Nanobody variants against translation initiation factor 1A

The target is translation initiation factor 1A from Candidatus Pacearchaeota archaeon.

Target sequence: MKKPVKKKQYGHHRGERPREGDGPVRVKKPREGEFVGLIVQRYGGNRMEVQCNDGKVRNGRVPGRYRRKLWLRPGDFVIVVPWEDNDEKADVVFKYQKNQKNALKKAGLVNDEMVSGF

Starting nanobody, numbered sequentially rather than by an antibody scheme: QVQLVESGGGLVQAGGSLRLSCAVSGRTSDIYAVGWFRQAPGKEREFVAGILWIGGLSYVADSAKGRFTISRDNAKNSVYLQMDSLKPEDTALYYCAAKERPKTPGESYRSSPIYWGQGTQVTVSS

Here is the predicted structure of the unmutated complex.
Amino acid sequence: MKKPVKKKQYGHHRGERPREGDGPVRVKKPREGEFVGLIVQRYGGNRMEVQCNDGKVRNGRVPGRYRRKLWLRPGDFVIVVPWEDNDEKADVVFKYQKNQKNALKKAGLVNDEMVSGF
Amino acid sequence: QVQLVESGGGLVQAGGSLRLSCAVSGRTSDIYAVGWFRQAPGKEREFVAGILWIGGLSYVADSAKGRFTISRDNAKNSVYLQMDSLKPEDTALYYCAAKERPKTPGESYRSSPIYWGQGTQVTVSS
Repeated sequence: MKKPVKKKQYGHHRGERPREGDGPVRVKKPREGEFVGLIVQRYGGNRMEVQCNDGKVRNGRVPGRYRRKLWLRPGDFVIVVPWEDNDEKADVVFKYQKNQKNALKKAGLVNDEMVSGF
Repeated sequence: QVQLVESGGGLVQAGGSLRLSCAVSGRTSDIYAVGWFRQAPGKEREFVAGILWIGGLSYVADSAKGRFTISRDNAKNSVYLQMDSLKPEDTALYYCAAKERPKTPGESYRSSPIYWGQGTQVTVSS
């Protein structure tokens, strides 16, 4: 039975690997205008350095509505939404789980340069 | 300024193991990533493995995947390349490199300066 279930809300069992080439995307993808980023360090306060997959570094922050849900540390992968009036700043709106690094690489959302620095 | 000193190279028989060390000094708070590169005679220098200075994420090139491991000792400001199951094809001059992080939002980490060590020779005999 191949019923589409509410896979967006259904993360508990999707940690197991799907069959090759036939499963839904295991990681949340950024929407148009959003980027995957890597938390490198804190700038101070609620601000942090985010190295984004478009090659730019941004000043990221957690918006108030997510502050109690997103606990960010260096090495975390996130989705950021750049500010409309300042592309150098962004809101952090999602944090990937640590076990999703390989899925991010397979989905093309994190490239080798981003994780190697070279 | 960042200074890099490689050590641990040498002669080893095929199938053997070797551990390279890269001691990093100077303004280490400015480092984004440290990596290992190698250059065999008659070949271009190639990336081997890299590790982010903060967070510890790492990547190993396909030619060395499963055989080489990169790690960092934060207390010693050192990065290690553990090389197992060595092959004669791994014979090369191995370089440590450090990439500086961009300090200003809006800048690209791709244009950041890279500092190089002088290299350490690894020779794998049959």

Nothing here is measured: all structures and effects on binding are computed predictions.

Variant 1. I51→V in the binder: probably a wash for binding. In CDR2, I51 only grazes target S116, and the shorter valine makes no lasting target contact. Trimming a methyl group this far to the edge of the interface seems to cost little. The starting design remains the current lead.

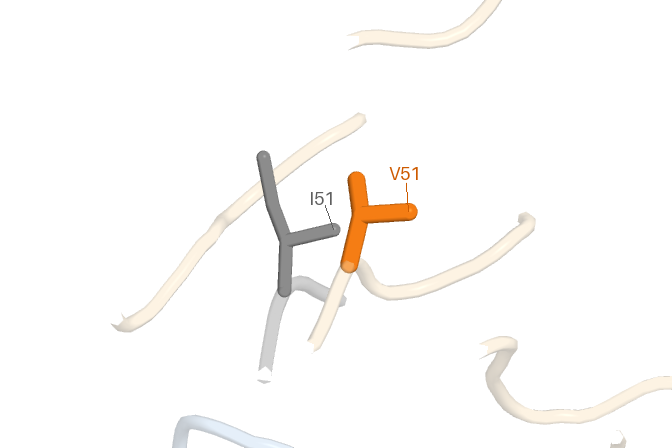
Binder I51→V, with no target residue near enough to draw; close-ups show the old side chain in gray, the new one in orange and any target residues in blue. Throughout, dashed lines are the polar contacts of just the one model drawn; a bond that most other predictions lack is treated as absent in the text.

Variant 2. Provided I54→S is present, the binder's hold on the target is predicted to tighten. In CDR2, I54 rests against target V40 and P74. Serine keeps the P74 contact and hydrogen-bonds to the V40 backbone, suggesting that a small polar residue suits this spot better than a bulky hydrophobic one. Among other shifts, binder Y32 reaches target V40 but loses its bond to the target M114 backbone, and binder Y59 gains a hydrogen bond to target K105. This variant becomes the current lead.

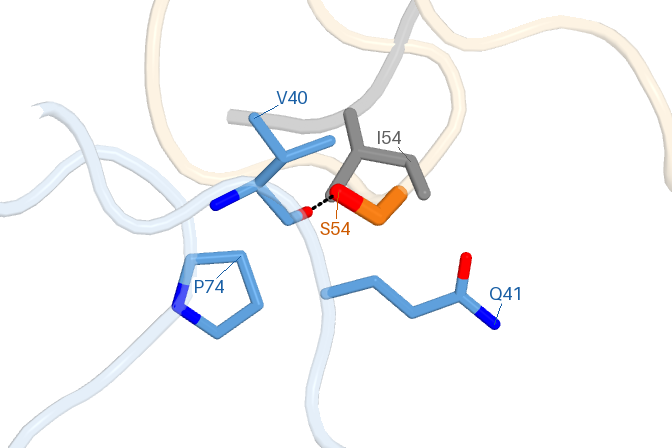
Binder I54→S with target V40, Q41 and P74.

Variant 3. When L57→F is introduced into the current lead, predicted binding declines. L57 in CDR2 lies against target L38 and F77, a hydrophobic patch on the strands. Phenylalanine keeps F77 and meets target G75, K101 and V115, but leaves L38. The backbone hydrogen bond between binder S58 and target K101 also goes, so the rigid ring may be displacing its own loop. L57 stays.

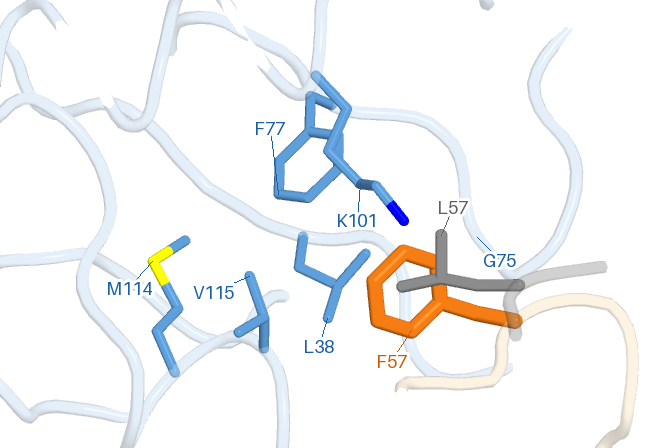
Binder L57→F with target L38, G75, F77, K101, M114 and V115.

Variant 4. When L57→G is applied, binding is expected to weaken sharply. With no side chain, the position gives up target L38 and F77 and only brushes V115. Nearby, binder S54 leaves target P74 and binder Y59 loses its bond to target K105. An uncovered hydrophobic patch and a more flexible CDR2 are plausible causes. The replacement is dropped.

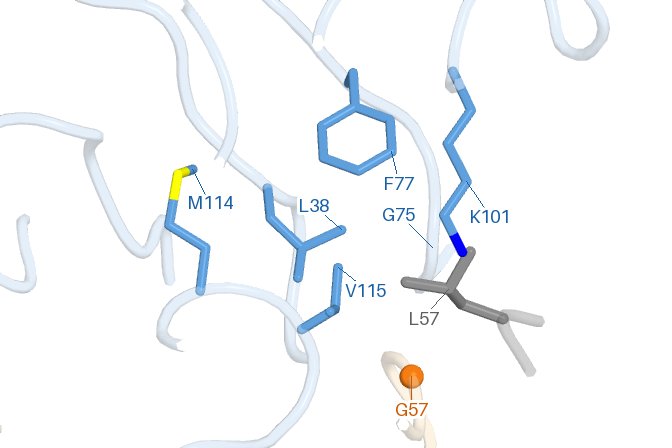
Binder L57→G with target L38, G75, F77, K101, M114 and V115.

Variant 5. With A33→G + R101→G, the computed affinity for the target falls. In CDR1, A33 sits against target G117, whereas glycine only skims target S116 and F118. In CDR3, R101 hydrogen-bonds to target Q41 and forms a salt bridge with target E49, and glycine keeps neither. Losing a charge pair is a likely cost, but the two replacements cannot be judged separately. Neither is kept.

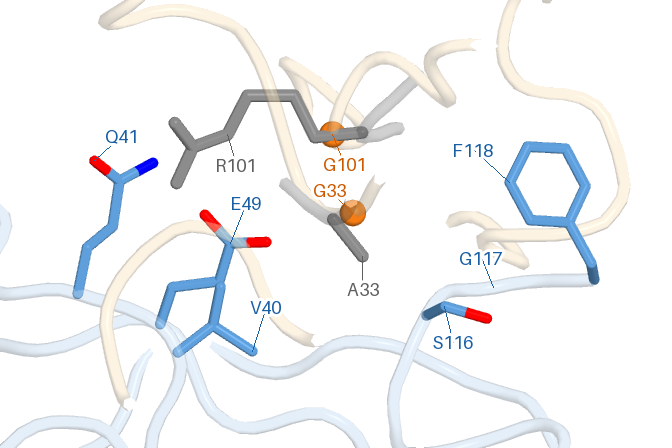
Binder A33→G + R101→G with target V40, Q41, E49, S116, G117 and F118.

Variant 6. For E107→P + I114→V, the predicted verdict is detrimental. Both positions are in CDR3. E107 makes a backbone-to-backbone hydrogen bond with target V57, which disappears with proline, a residue that has no amide hydrogen to donate. I114 leans on target F118, which the shorter valine hardly reaches. Either loss could account for the result, and the current lead is unchanged.

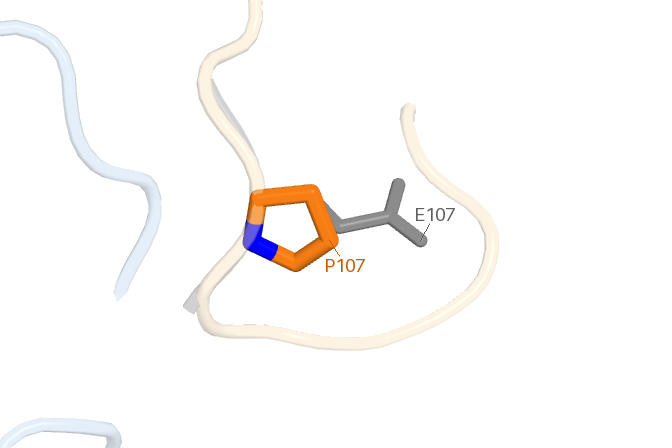
Binder E107→P, with no target residue near enough to draw.

Variant 7. A98→I in the binder: probably no real change in binding. Alanine and isoleucine at this CDR3 position both make only glancing contact with target F118, so the added bulk appears to find little target surface. Elsewhere, binder L57 gains target K101, while binder P105 loses target R58 and N59. The replacement is not carried forward.

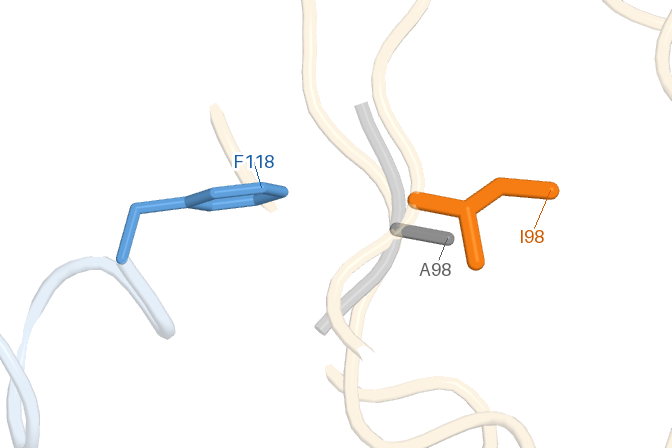
Binder A98→I with target F118.

Variant 8. Provided G35→I is present, the binder's modelled hold loosens greatly. G35 in CDR1 lies just within reach of F118, the target's last residue. Isoleucine presses on target S116 instead, while binder A97 loses target F118, binder A33 loses target G117 and binder Y59 loses target S116. Glycine probably leaves room that the target's tail needs to settle against the nanobody. G35 stays.

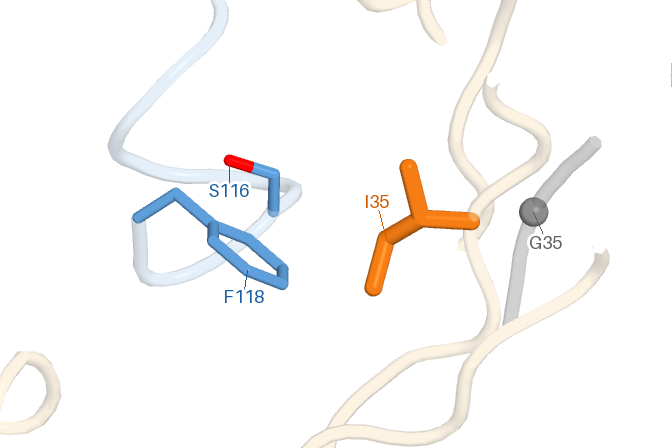
Binder G35→I with target S116 and F118.

Variant 9. When Y59→L enters the current lead, computed binding declines. Y59 in CDR2 hydrogen-bonds to target K105 and lies against target V115 and S116. Leucine keeps V115 and touches target D112, but loses S116 and the hydrogen bond. This partly charged, helical surface seems to suit a ring with a polar tip better than a purely aliphatic side chain. Y59 is retained.

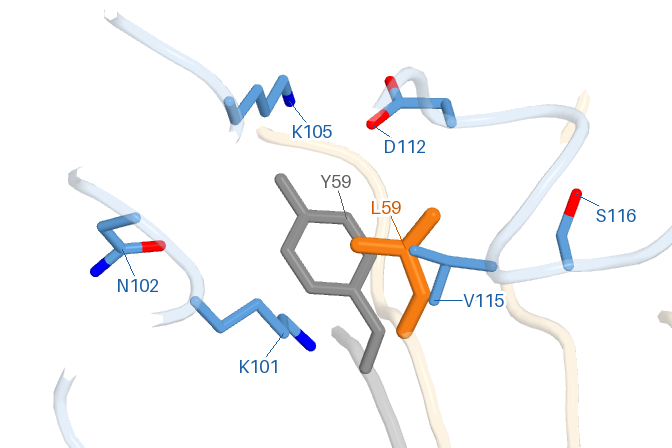
Binder Y59→L with target K101, N102, K105, D112, V115 and S116.

Variant 10. When L57→V is applied, binding is predicted to weaken severely. Valine contacts target G75 and V115 in place of leucine's partners, target L38 and F77. Hydrophobicity alone appears insufficient, since a shorter side chain that branches next to the backbone misses the patch. The current lead keeps leucine.

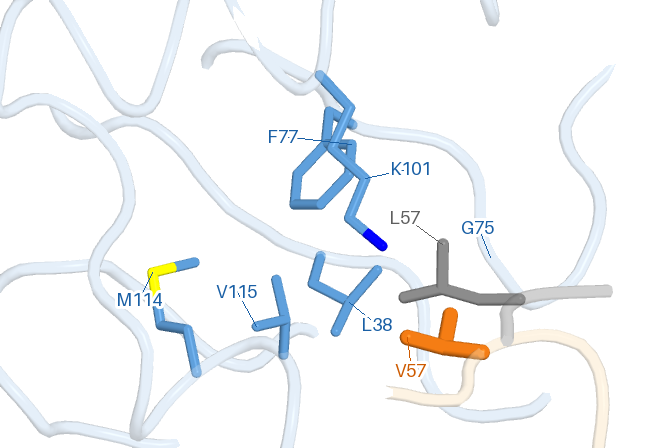
Binder L57→V with target L38, G75, F77, K101, M114 and V115.

Variant 11. With L57→A + Y109→W, predicted affinity falls. Alanine loses target L38 and F77 and scarcely meets G75. In CDR3, tryptophan preserves Y109's hydrogen bonds to the backbones of target C52 and G55, but loses its packing against target C52 and V57 and its bond to target N111. The alanine is suspect given the other results at binder position 57, though tryptophan's own effect is not isolated. Both are dropped.

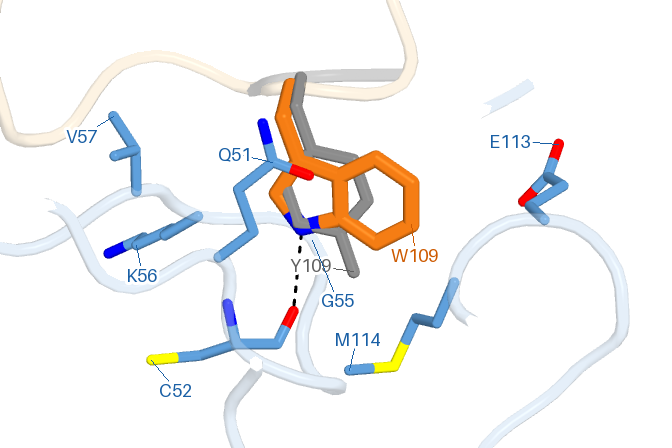
Binder Y109→W with target Q51, C52, G55, K56, V57, E113 and M114.

Variant 12. For T104→K, the computed verdict is beneficial. Neither threonine nor lysine at this CDR3 position makes a persistent target contact. The neighboring binder P105 now rests against target Y43, which may reflect a small adjustment of the loop, but the contacts do not clearly explain the gain. This variant becomes the current lead, carrying S54 and K104.

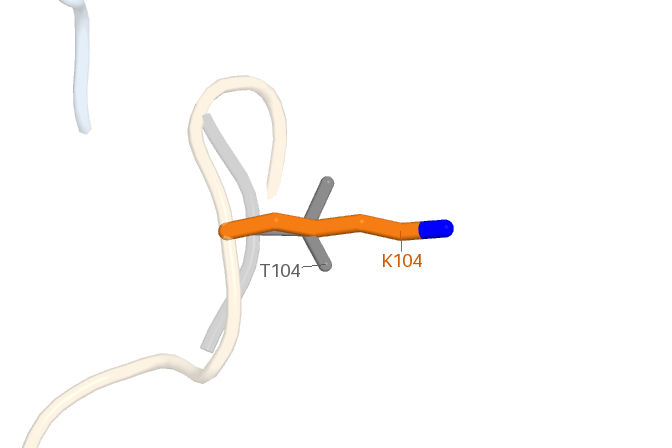
Binder T104→K, with no target residue near enough to draw.

Variant 13. S29→F in the binder: probable impairment of binding, and a large one. This CDR1 position has no stable target contact before or after. Yet binder Y32 loses target V40 and its bond to the target G117 backbone, and binder S54 loses its bond to the V40 backbone. The effect looks indirect, perhaps because the large ring reshapes CDR1 and shifts how the nanobody sits. S29 stays.

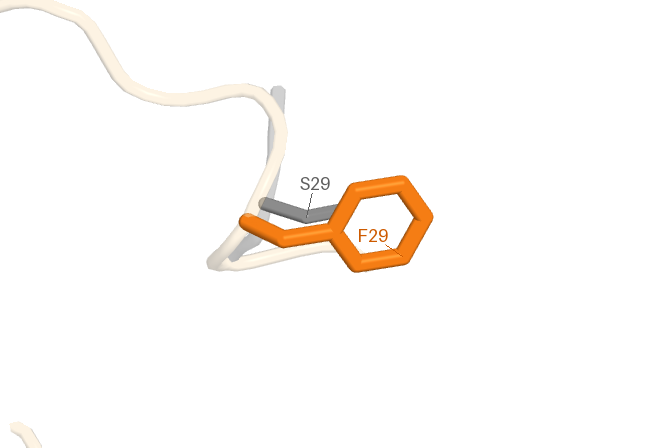
Binder S29→F, with the old binder laid onto the new pose and no target residue near enough to draw.

Variant 14. Provided S54→G + S108→D are present, the binder's hold is expected to tighten. In CDR2, glycine gives up serine's bond to the target V40 backbone and only grazes V40 and P74. In CDR3, aspartate rests against target G55, where serine hydrogen-bonds to the backbone. These contacts do not explain the gain. A negative charge near target K56 might help, as might glycine's backbone freedom, but neither replacement can be credited alone. Both join K104 in the current lead.

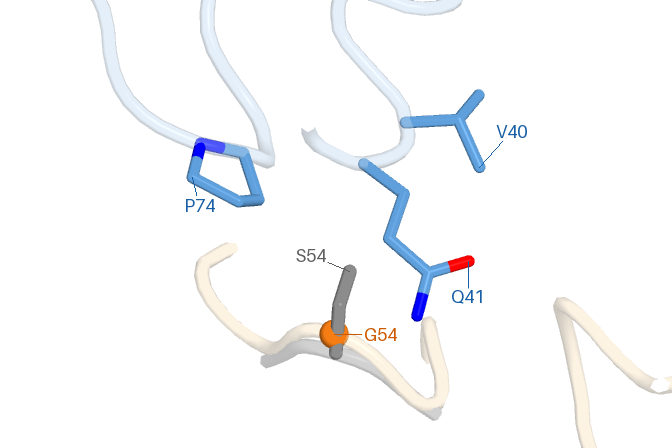
Binder S54→G with target V40, Q41 and P74.

Variant 15. When P102→L is introduced into the current lead, modelled binding declines. Both residues contact target V57 from CDR3, but the adjacent binder R101 loses its hydrogen bond to target Q41, and binder Y32 loses its bond to the target G117 backbone. Proline's rigid ring may hold the loop in a shape that positions its neighbors. P102 is retained.

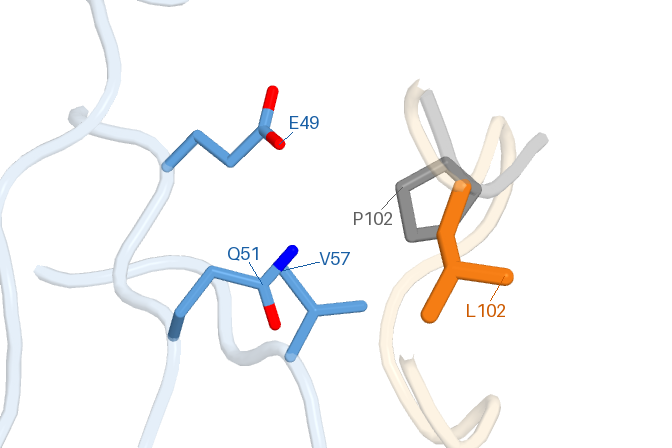
Binder P102→L with target E49, Q51 and V57.

Variant 16. When D108→G is applied, predicted binding weakens greatly. Aspartate's packing against target G55 fades to a slight touch, and the next CDR3 residue, Y109, loses both its packing and its hydrogen bond with target C52. Both serine and aspartate support those Y109 contacts, so glycine may leave this stretch too flexible. The lost charge could also contribute. D108 stays.

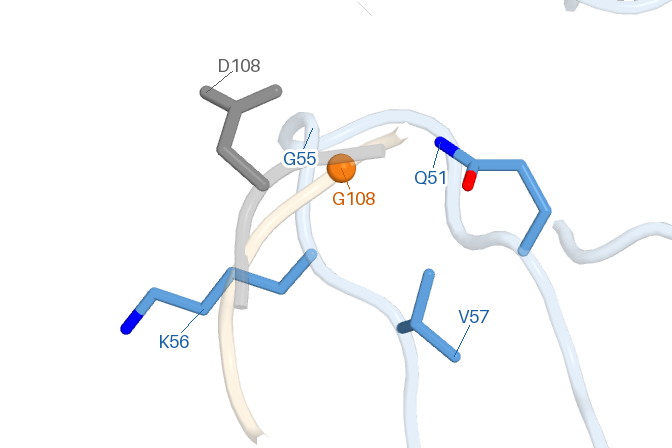
Binder D108→G with target Q51, G55, K56 and V57.

The best design overall is variant 14, which differs from the start by I54→G + T104→K + S108→D. It is predicted to bind far better than the starting nanobody, and its interface is modelled with confidence.

Final sequence: QVQLVESGGGLVQAGGSLRLSCAVSGRTSDIYAVGWFRQAPGKEREFVAGILWGGGLSYVADSAKGRFTISRDNAKNSVYLQMDSLKPEDTALYYCAAKERPKKPGEDYRSSPIYWGQGTQVTVSS

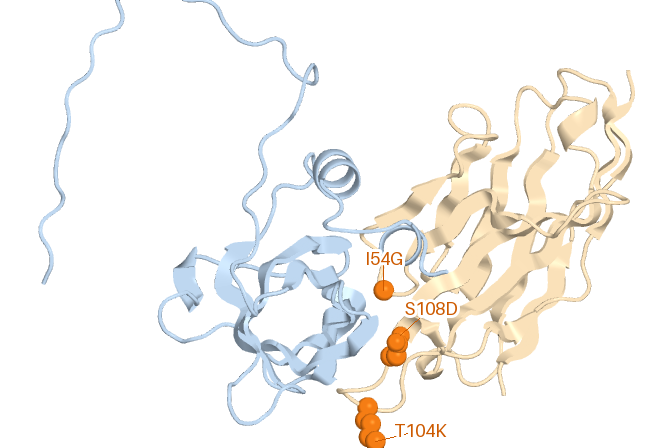
The whole final complex, with the target in pale blue, the binder in pale orange and the side chains that differ from the start as orange spheres.

The predictions favor a binder whose CDR3 runs along target residues 55 to 59. Binder G106 and E107 pair backbone to backbone with target V57, binder Y109 bonds to target C52 and G55, and binder P105 covers target Y43, R58 and N59. The preferred loop has arginine at 101 for target Q41 and E49, proline at 102, lysine at 104 and aspartate at 108, although the lysine's role is unexplained.

In CDR2, the predictions favor leucine at 57 for target L38 and F77, tyrosine at 59 for target K105, V115 and S116, and a small residue at 54. In CDR1, Y32 spans target V40, Q51 and G117. Target F118 nestles among binder F37, A97, K99 and I114, with binder G35 apparently leaving it room.

The changes to avoid, by these predictions, are bulk at binder positions 29 and 35, a shorter or aromatic residue at 57, leucine at 59 or 102, and glycine at 108. Glycines at 33 and 101, and proline at 107 with valine at 114, are disfavored as pairs.